The starting design was an 84-residue minibinder that lay against a single-stranded DNA-binding protein from Actinomycetota, using mainly its first strand and third helix.

Target sequence: MATRETSIPEPGPFDCNLGVLVGELSSDPRPLDLESGSVLLRYEVTVRDGDTTDTVPVVRFDPTASEASLRAGARVAVVGRVRRRFFSAGGATVSRTEVVADHVVSVRNRKRVARLLGSTLIRLEAAAG

Starting binder sequence: RIVTIFLFKNGRLQRFRIELDAKKNTVTLSTDDSKEEYTLEEAAKKFKIEEELKAYRKNGKSEEGERAFFRALLRALLKAIILN

The predicted pose of the binder on its target:
């Protein structure tokens, strides 16, 4: 059951869309005030797996003060949902996969990691059936 | 019992499927690239949840006990992912 393709599978209508990502912030978070009045933080999370290194865009709407205080070099755990954005570039349709985070937590923060584990387990048990 | 999450592995987002089949006495962990199958005993040793397996079996392999064991397995896996 191995796949060689680098494409991201589309979530099914009945699948659990829960993404878990652990990596290092490669840059400071970039805030953006939206016209809706919401605040968006953009993170770039670099993941190393053996010899491969990938950077995953992560967006967090209305972040907590703790999430907003994270800086480049922090090792973080991200829990959220995976989505594919489609847009036009040079007359072609392109897509980008990103994680819409519900939480972004420094792995060094034991209390927040424990809370993240607990809340994530509740979601997974609800999805498990 | 089955749970699937998305993980980044081998340069891409993959589905990571965690299955407990108590009737077959198996735990199966699979990604797009791999599949690993364990007995409950092997999984309990690997993920250090032997006490939870003992409790499940002492309580007659009930539905509640199976759910509790699966929760312990999920917790151990998530902890390994996040703290590894």
């Amino acid at each position: 059951m191995a796949t060689r393709e680098t494409s991201i599978p589309e979530p099914g209508p009945f699948d659990c869309n829960l993404g878990v990502l652990v990596g290092e912030l490669s840059s400071d978070p970039r805030p953006l005030d939206l016209e809706s009045g919401s605040v968006l933080l953009r993170y770039e999370v670099t993941v190393r797996d053996g010899d491969t290194t990938d950077t995953v865009p992560v967006v967090r709407f209305d972040p907590t003060a703790s999430e907003a205080s994270l800086r480049a070099g922090a090792r973080v755990a991200v829990v959220g949902r995976v989505r594919r954005r489609f847009f036009s570039a040079g007359g072609a349709t392109v897509s980008r996969t990103e994680v819409v985070a519900d939480h972004v937590v420094s792995v060094r923060n034991r209390k927040r990691v424990a809370r993240l584990l607990g809340s994530t387990l509740i979601r997974l048990e609800a999805a498990a059936g | 019992r089955i749970v699937t999450i998305f993980l980044f592995k081998n340069g891409r987002l993959q589905r990571f499927r965690i299955e407990l089949d108590a009737k077959k006495n198996t735990v199966t962990l699979s990604t797009d690239d791999s599949k690993e199958e364990y007995t409950l005993e092997e999984a309990a040793k690997k993920f250090k949840i032997e006490e939870e397996l003992k409790a499940y079996r002492k309580n007659g392999k009930s539905e509640e006990g199976e759910r509790a064991f699966f929760r312990a397995l999920l917790r151990a896996l998530l902890k390994a992912i996040i703290l590894n």

The binder's first strand paired with a target strand, F6 forming backbone hydrogen bonds to target L18 and V20. Its third helix rested along a target helix, where binder L78 met target T120, L121 and L124, and binder R71 formed a salt bridge with target E125. All structures here were computed, and every gain, loss or preservation of binding was judged by calculation rather than measurement.

The first variant was D33E/I82S. Binder D33, in a loop, had no steady contact with the target, while I82, in the third helix, lay against target A77 and L117. Predicted binding trailed far behind that of the starting design, and the variant could not be placed reliably. A small, polar serine may have left a hydrophobic patch uncovered, although the two mutations were not tested separately.

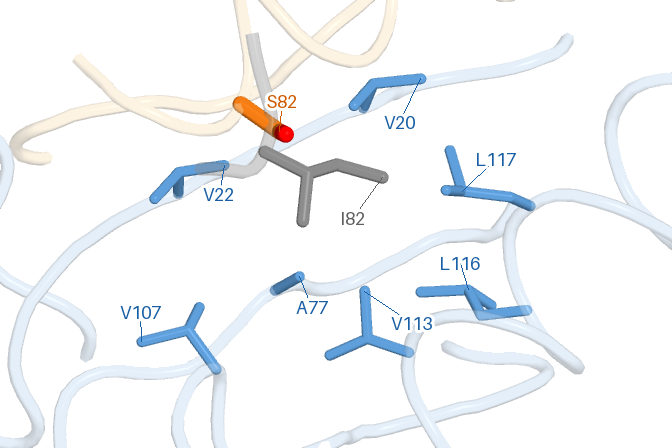
I82S laid onto the earlier design's pose near target A77 and L117, with the old side chain gray, the new one orange and target residues blue. These views use one predicted model apiece and draw its polar contacts as dashes; the text follows the consensus of the predictions, so the two can differ.

T4S removed a methyl group from a first-strand residue that only grazed target C16. It made predicted binding stronger and became the running best. S4 lightly touched target F14, C16 and L124. Elsewhere, binder R15 gained a hydrogen bond to the target C16 backbone and binder L74 reached target L121, while binder V3 lost target A128. The benefit may have come from a small resettling of the interface.

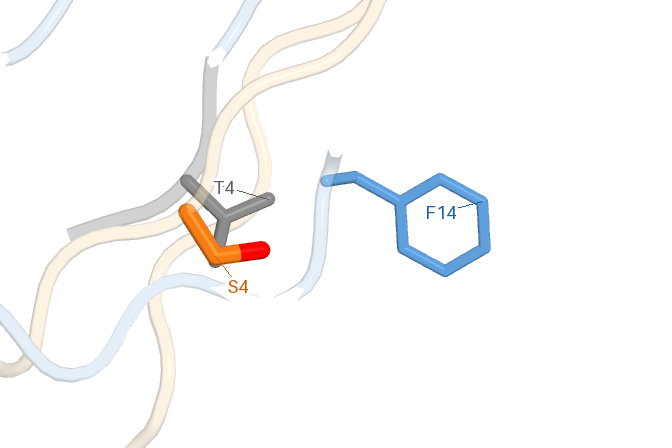
T4S beside target F14.

In R15H/I82L, binder R15 had supplied that bond to target C16, and I82 had contacted target L117. With both mutations, binding was expected to be far poorer, and no dependable bound arrangement emerged. Histidine is shorter than arginine, and leucine branches differently from isoleucine, but the loss could not be assigned to either.

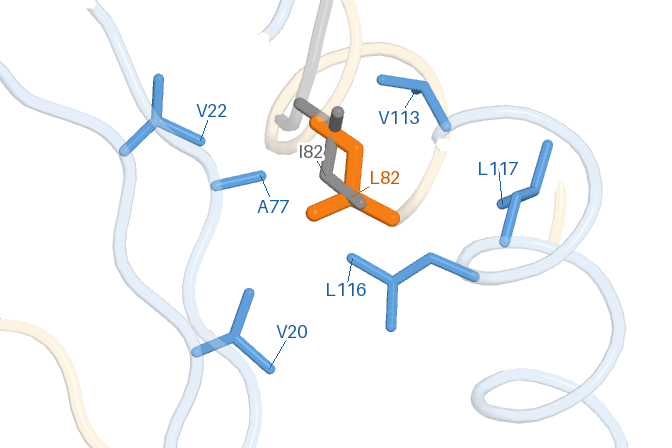
I82L among target A77, V113 and L117.

I5F/L83Y introduced aromatic rings where binder I5 had met target L18 and L124 and binder L83 had brushed target V113. The pair was predicted to improve binding and was carried forward. F5 added target V20 to its contacts, Y83 lay against target R110 and V113, and binder I2 gained a backbone hydrogen bond to target G129. Broader coverage of the target was a plausible reason, though neither mutation could claim the credit alone.

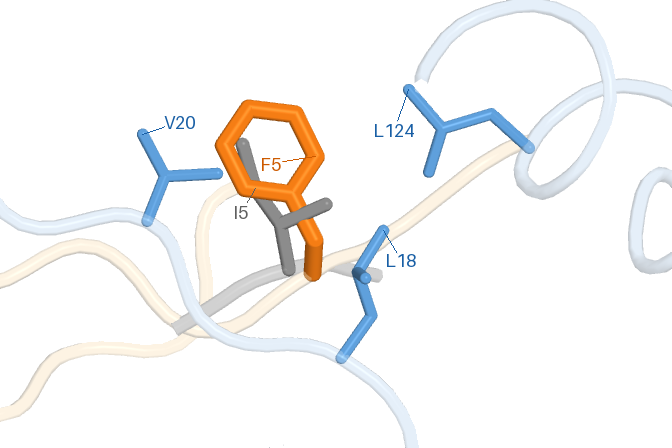
I5F with target L18, V20 and L124.

F5R replaced the binder ring lying against target L18, V20 and L124. The predicted affinity it conferred fell far below that of the running best, and its position on the target was uncertain. These aliphatic neighbors offered nothing to compensate for burying a charge, which probably explained the loss.

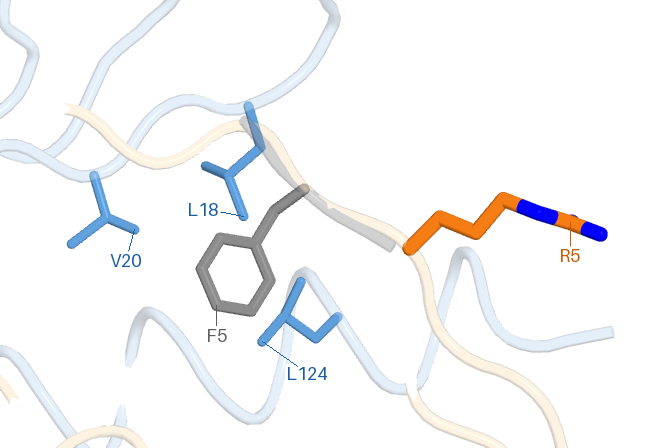
F5R laid onto the earlier design's pose, with target L18, V20 and L124.

K9R altered a binder lysine that skimmed target D49. Modelled binding resembled that of the running best, so the lysine stayed. Arginine kept the positive charge and the same marginal contact, apparently adding little.

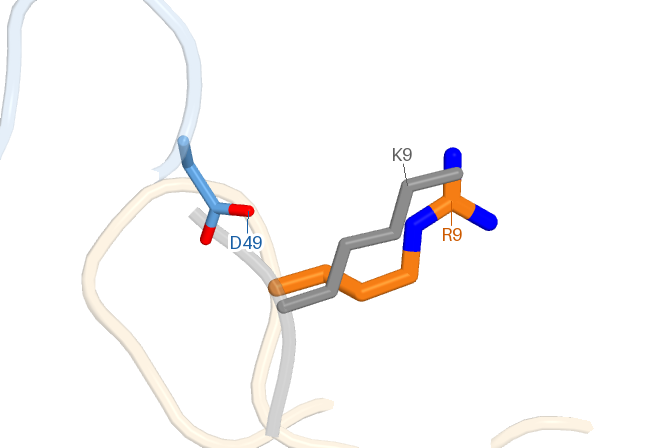
K9R near target D49.

F5L exchanged the binder phenylalanine beside target L18, V20 and L124 for an aliphatic residue. It made predicted binding essentially no different, and F5 was retained. L5 kept a clear contact only with target V20. Set beside the arginine result, this suggested that the position needed hydrophobic character more than a ring.

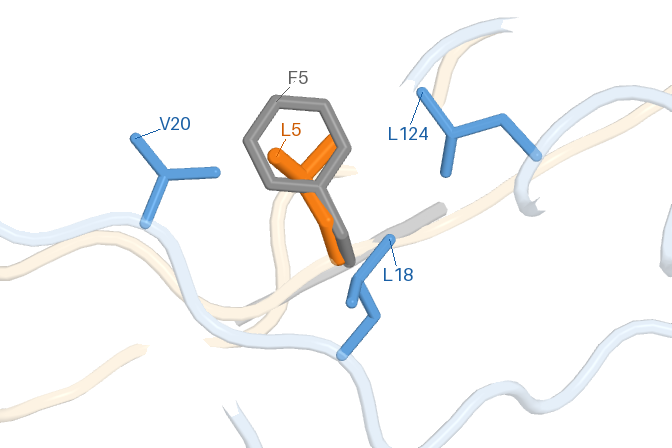
F5L with target L18, V20 and L124.

I82F enlarged a binder residue that by now touched target A77, V113 and L117. With this mutation, binding was expected to be better, and it joined the running best. F82 kept those neighbors and also reached target V20, V79 and L116. The ring seemed to fill a hydrophobic pocket between the target's strands and helix more completely. Both earlier variants at this position had carried smaller side chains than phenylalanine, although each also had a second mutation.

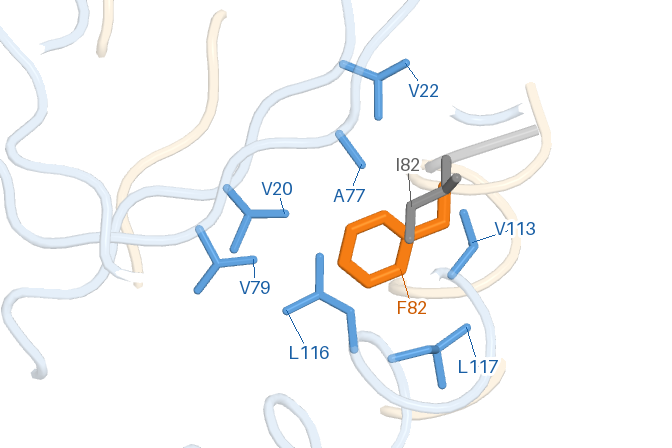
I82F among target V20, A77, V79, V113, L116 and L117.

L13F changed a residue in the binder's second strand that rested on target V82. It was predicted to make little difference to binding and was not kept. F13 extended to target T97 and V99, but binder F8 lost target D49 and binder Y83 lost target L117, so gains and losses may have cancelled.

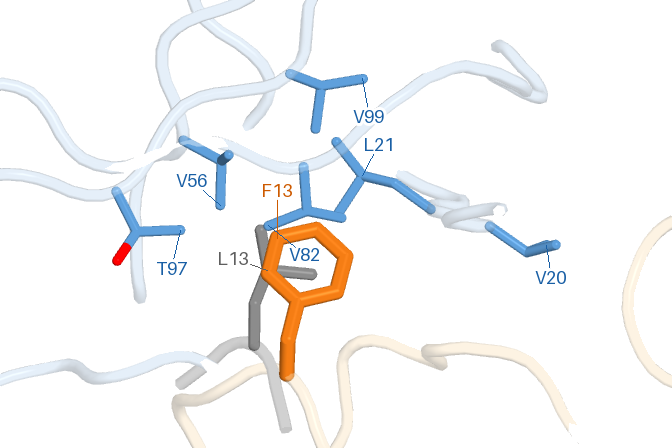
L13F with target V82, T97 and V99.

K45R lay in the binder's first helix, where the lysine made no lasting target contact. Its computed affinity roughly equalled that of the running best, which stood. R45 also stayed clear of the target, consistent with a position outside the interface.

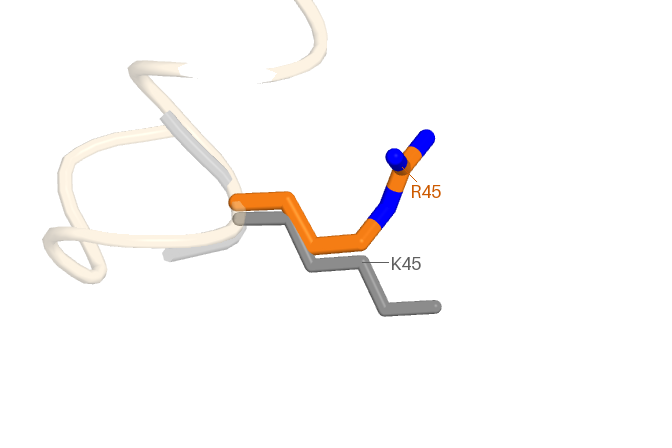
K45R, with no target residue close enough to be drawn.

R15F replaced the binder arginine that lay against target D15 and bonded to the target C16 backbone. Predicted binding resembled that of the running best, and R15 remained. F15 gave up the hydrogen bond but contacted target P11 and D15. That bond thus appeared dispensable, making its loss alone an unlikely explanation for the R15H/I82L result.

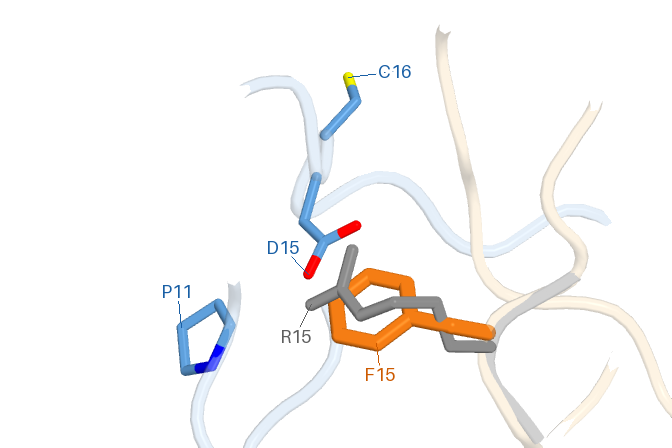
R15F near target P11, D15 and C16.

In F8W/K79R, binder F8 had touched target V47, D49, D54 and V56, and binder K79 had touched target L117. The pair left predicted binding about the same and was set aside. W8 lost target D49, reached target L21 and V99, and hydrogen-bonded to target D54, while R79 stayed against L117. The added contacts brought no evident net benefit.

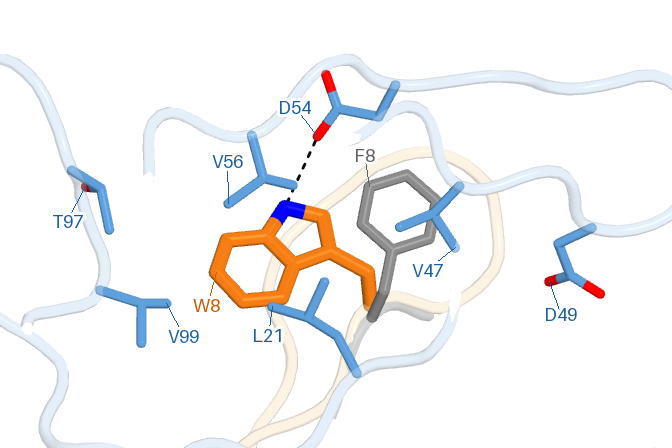
F8W among target L21, V47, D54, V56 and V99.

I2A/F8P shrank two binder side chains. I2 had contacted target F14 and bonded through its backbone to target G129, while F8 covered target V47, D49, D54 and V56. With both mutations, binding was expected to be comparable, and the running best was unchanged. A2 kept the backbone bond, P8 met target L21 and V47, and the backbone of binder R12 gained a bond to target D54. Proline usually disturbs a strand, but together with the tryptophan variant this suggested a tolerant position.

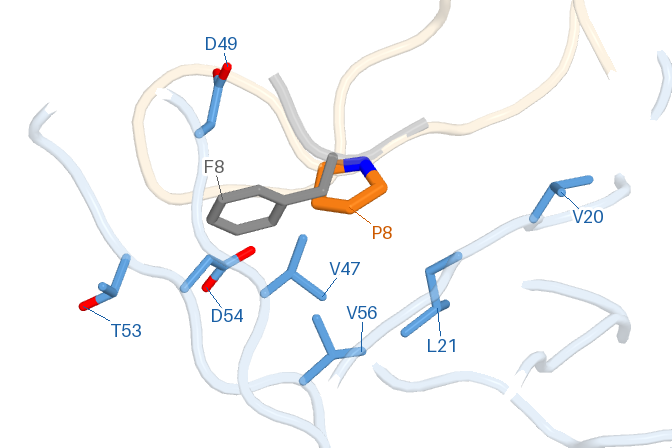
F8P with target L21, V47, D54 and V56.

R1T changed the binder's first residue, which now only grazed target G129. It had no appreciable effect on modelled binding and was not adopted. T1 made similarly faint contact with target A128 and G129, suggesting that this terminal side chain contributed little.

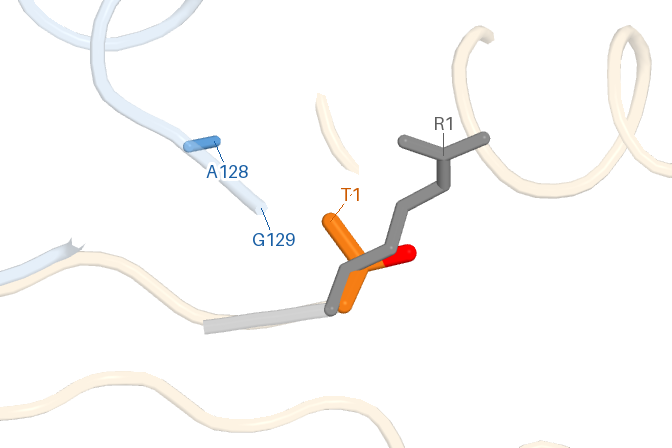
R1T beside target A128 and G129.

L78I/Y83F made two conservative changes in the third helix. Binder L78 had lain against target L117, T120, L121 and L124, and binder Y83 against target V113 and L117. The predicted affinity trailed that of the running best by a wide margin. I78 lost target L121, as did binder R71, and F83 lost target L117. Isoleucine branches close to the backbone and suits helices less well than leucine, so it may have loosened the fit, but removal of the tyrosine hydroxyl could also have mattered.

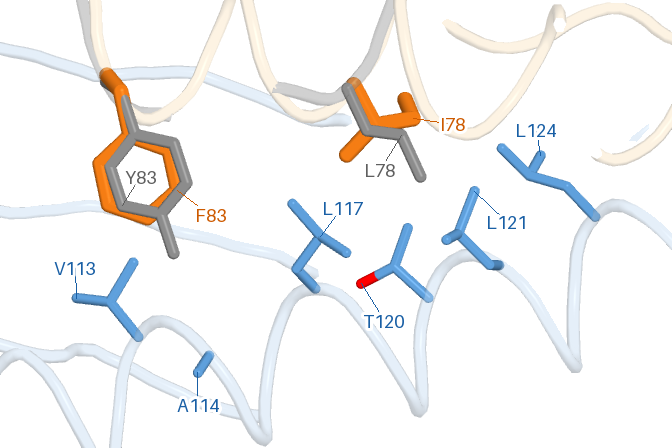
L78I and Y83F along target V113, L117, T120, L121 and L124.

V3A/F6H altered the first strand. Binder V3 had touched target L124, A127 and A128, while binder F6 contacted target N17, L18 and V82 and made the strand-pairing bonds. Predicted binding fell short of that of the running best. A3 only brushed target L124 and A128. H6 kept the backbone bonds and target V82 but lost the other side-chain contacts, and binder I2 lost its bond to target G129. Reduced hydrophobic coverage at either position, or both, was the likely cause.

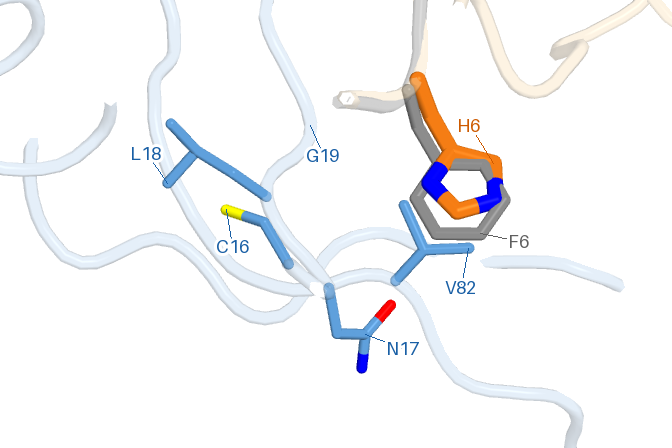
F6H with target N17, L18 and V82.

The best design overall carried T4S/I5F/I82F/L83Y. It was predicted to bind far better than the starting design, with a confidently modelled interface.

Final binder sequence: RIVSFFLFKNGRLQRFRIELDAKKNTVTLSTDDSKEEYTLEEAAKKFKIEEELKAYRKNGKSEEGERAFFRALLRALLKAIFYN

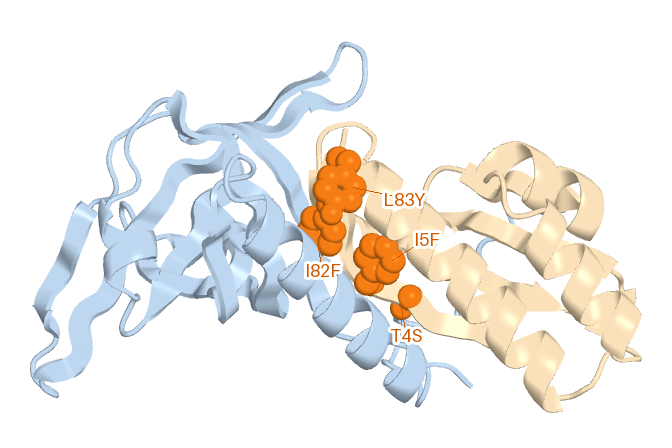
The final complex, with the target pale blue, the binder pale orange and side chains that differ from the start as orange spheres.

The predictions favored a binder that paired its first strand with target L18 and V20 and covered the neighboring hydrophobic surface. On that strand, they favored serine over threonine at binder position 4 and a hydrophobic residue, phenylalanine or leucine, at position 5. In the third helix, they favored phenylalanine at 82, reaching the pocket around target V20, V79 and L116. Binder L78 and Y83 along the target helix were best retained, as were V3 and F6 on the strand, although the evidence for each came from paired mutations. The salt bridge from binder R71 to target E125 persisted but was never tested.

Binder positions 1, 2, 8, 9, 13, 15, 45 and 79 each accepted a substitution without predicted gain. The changes to avoid were a charge at position 5 and, with less certainty about the individual mutation responsible, smaller or more polar residues at 3, 6 and 82 or even conservative replacements at 78 and 83.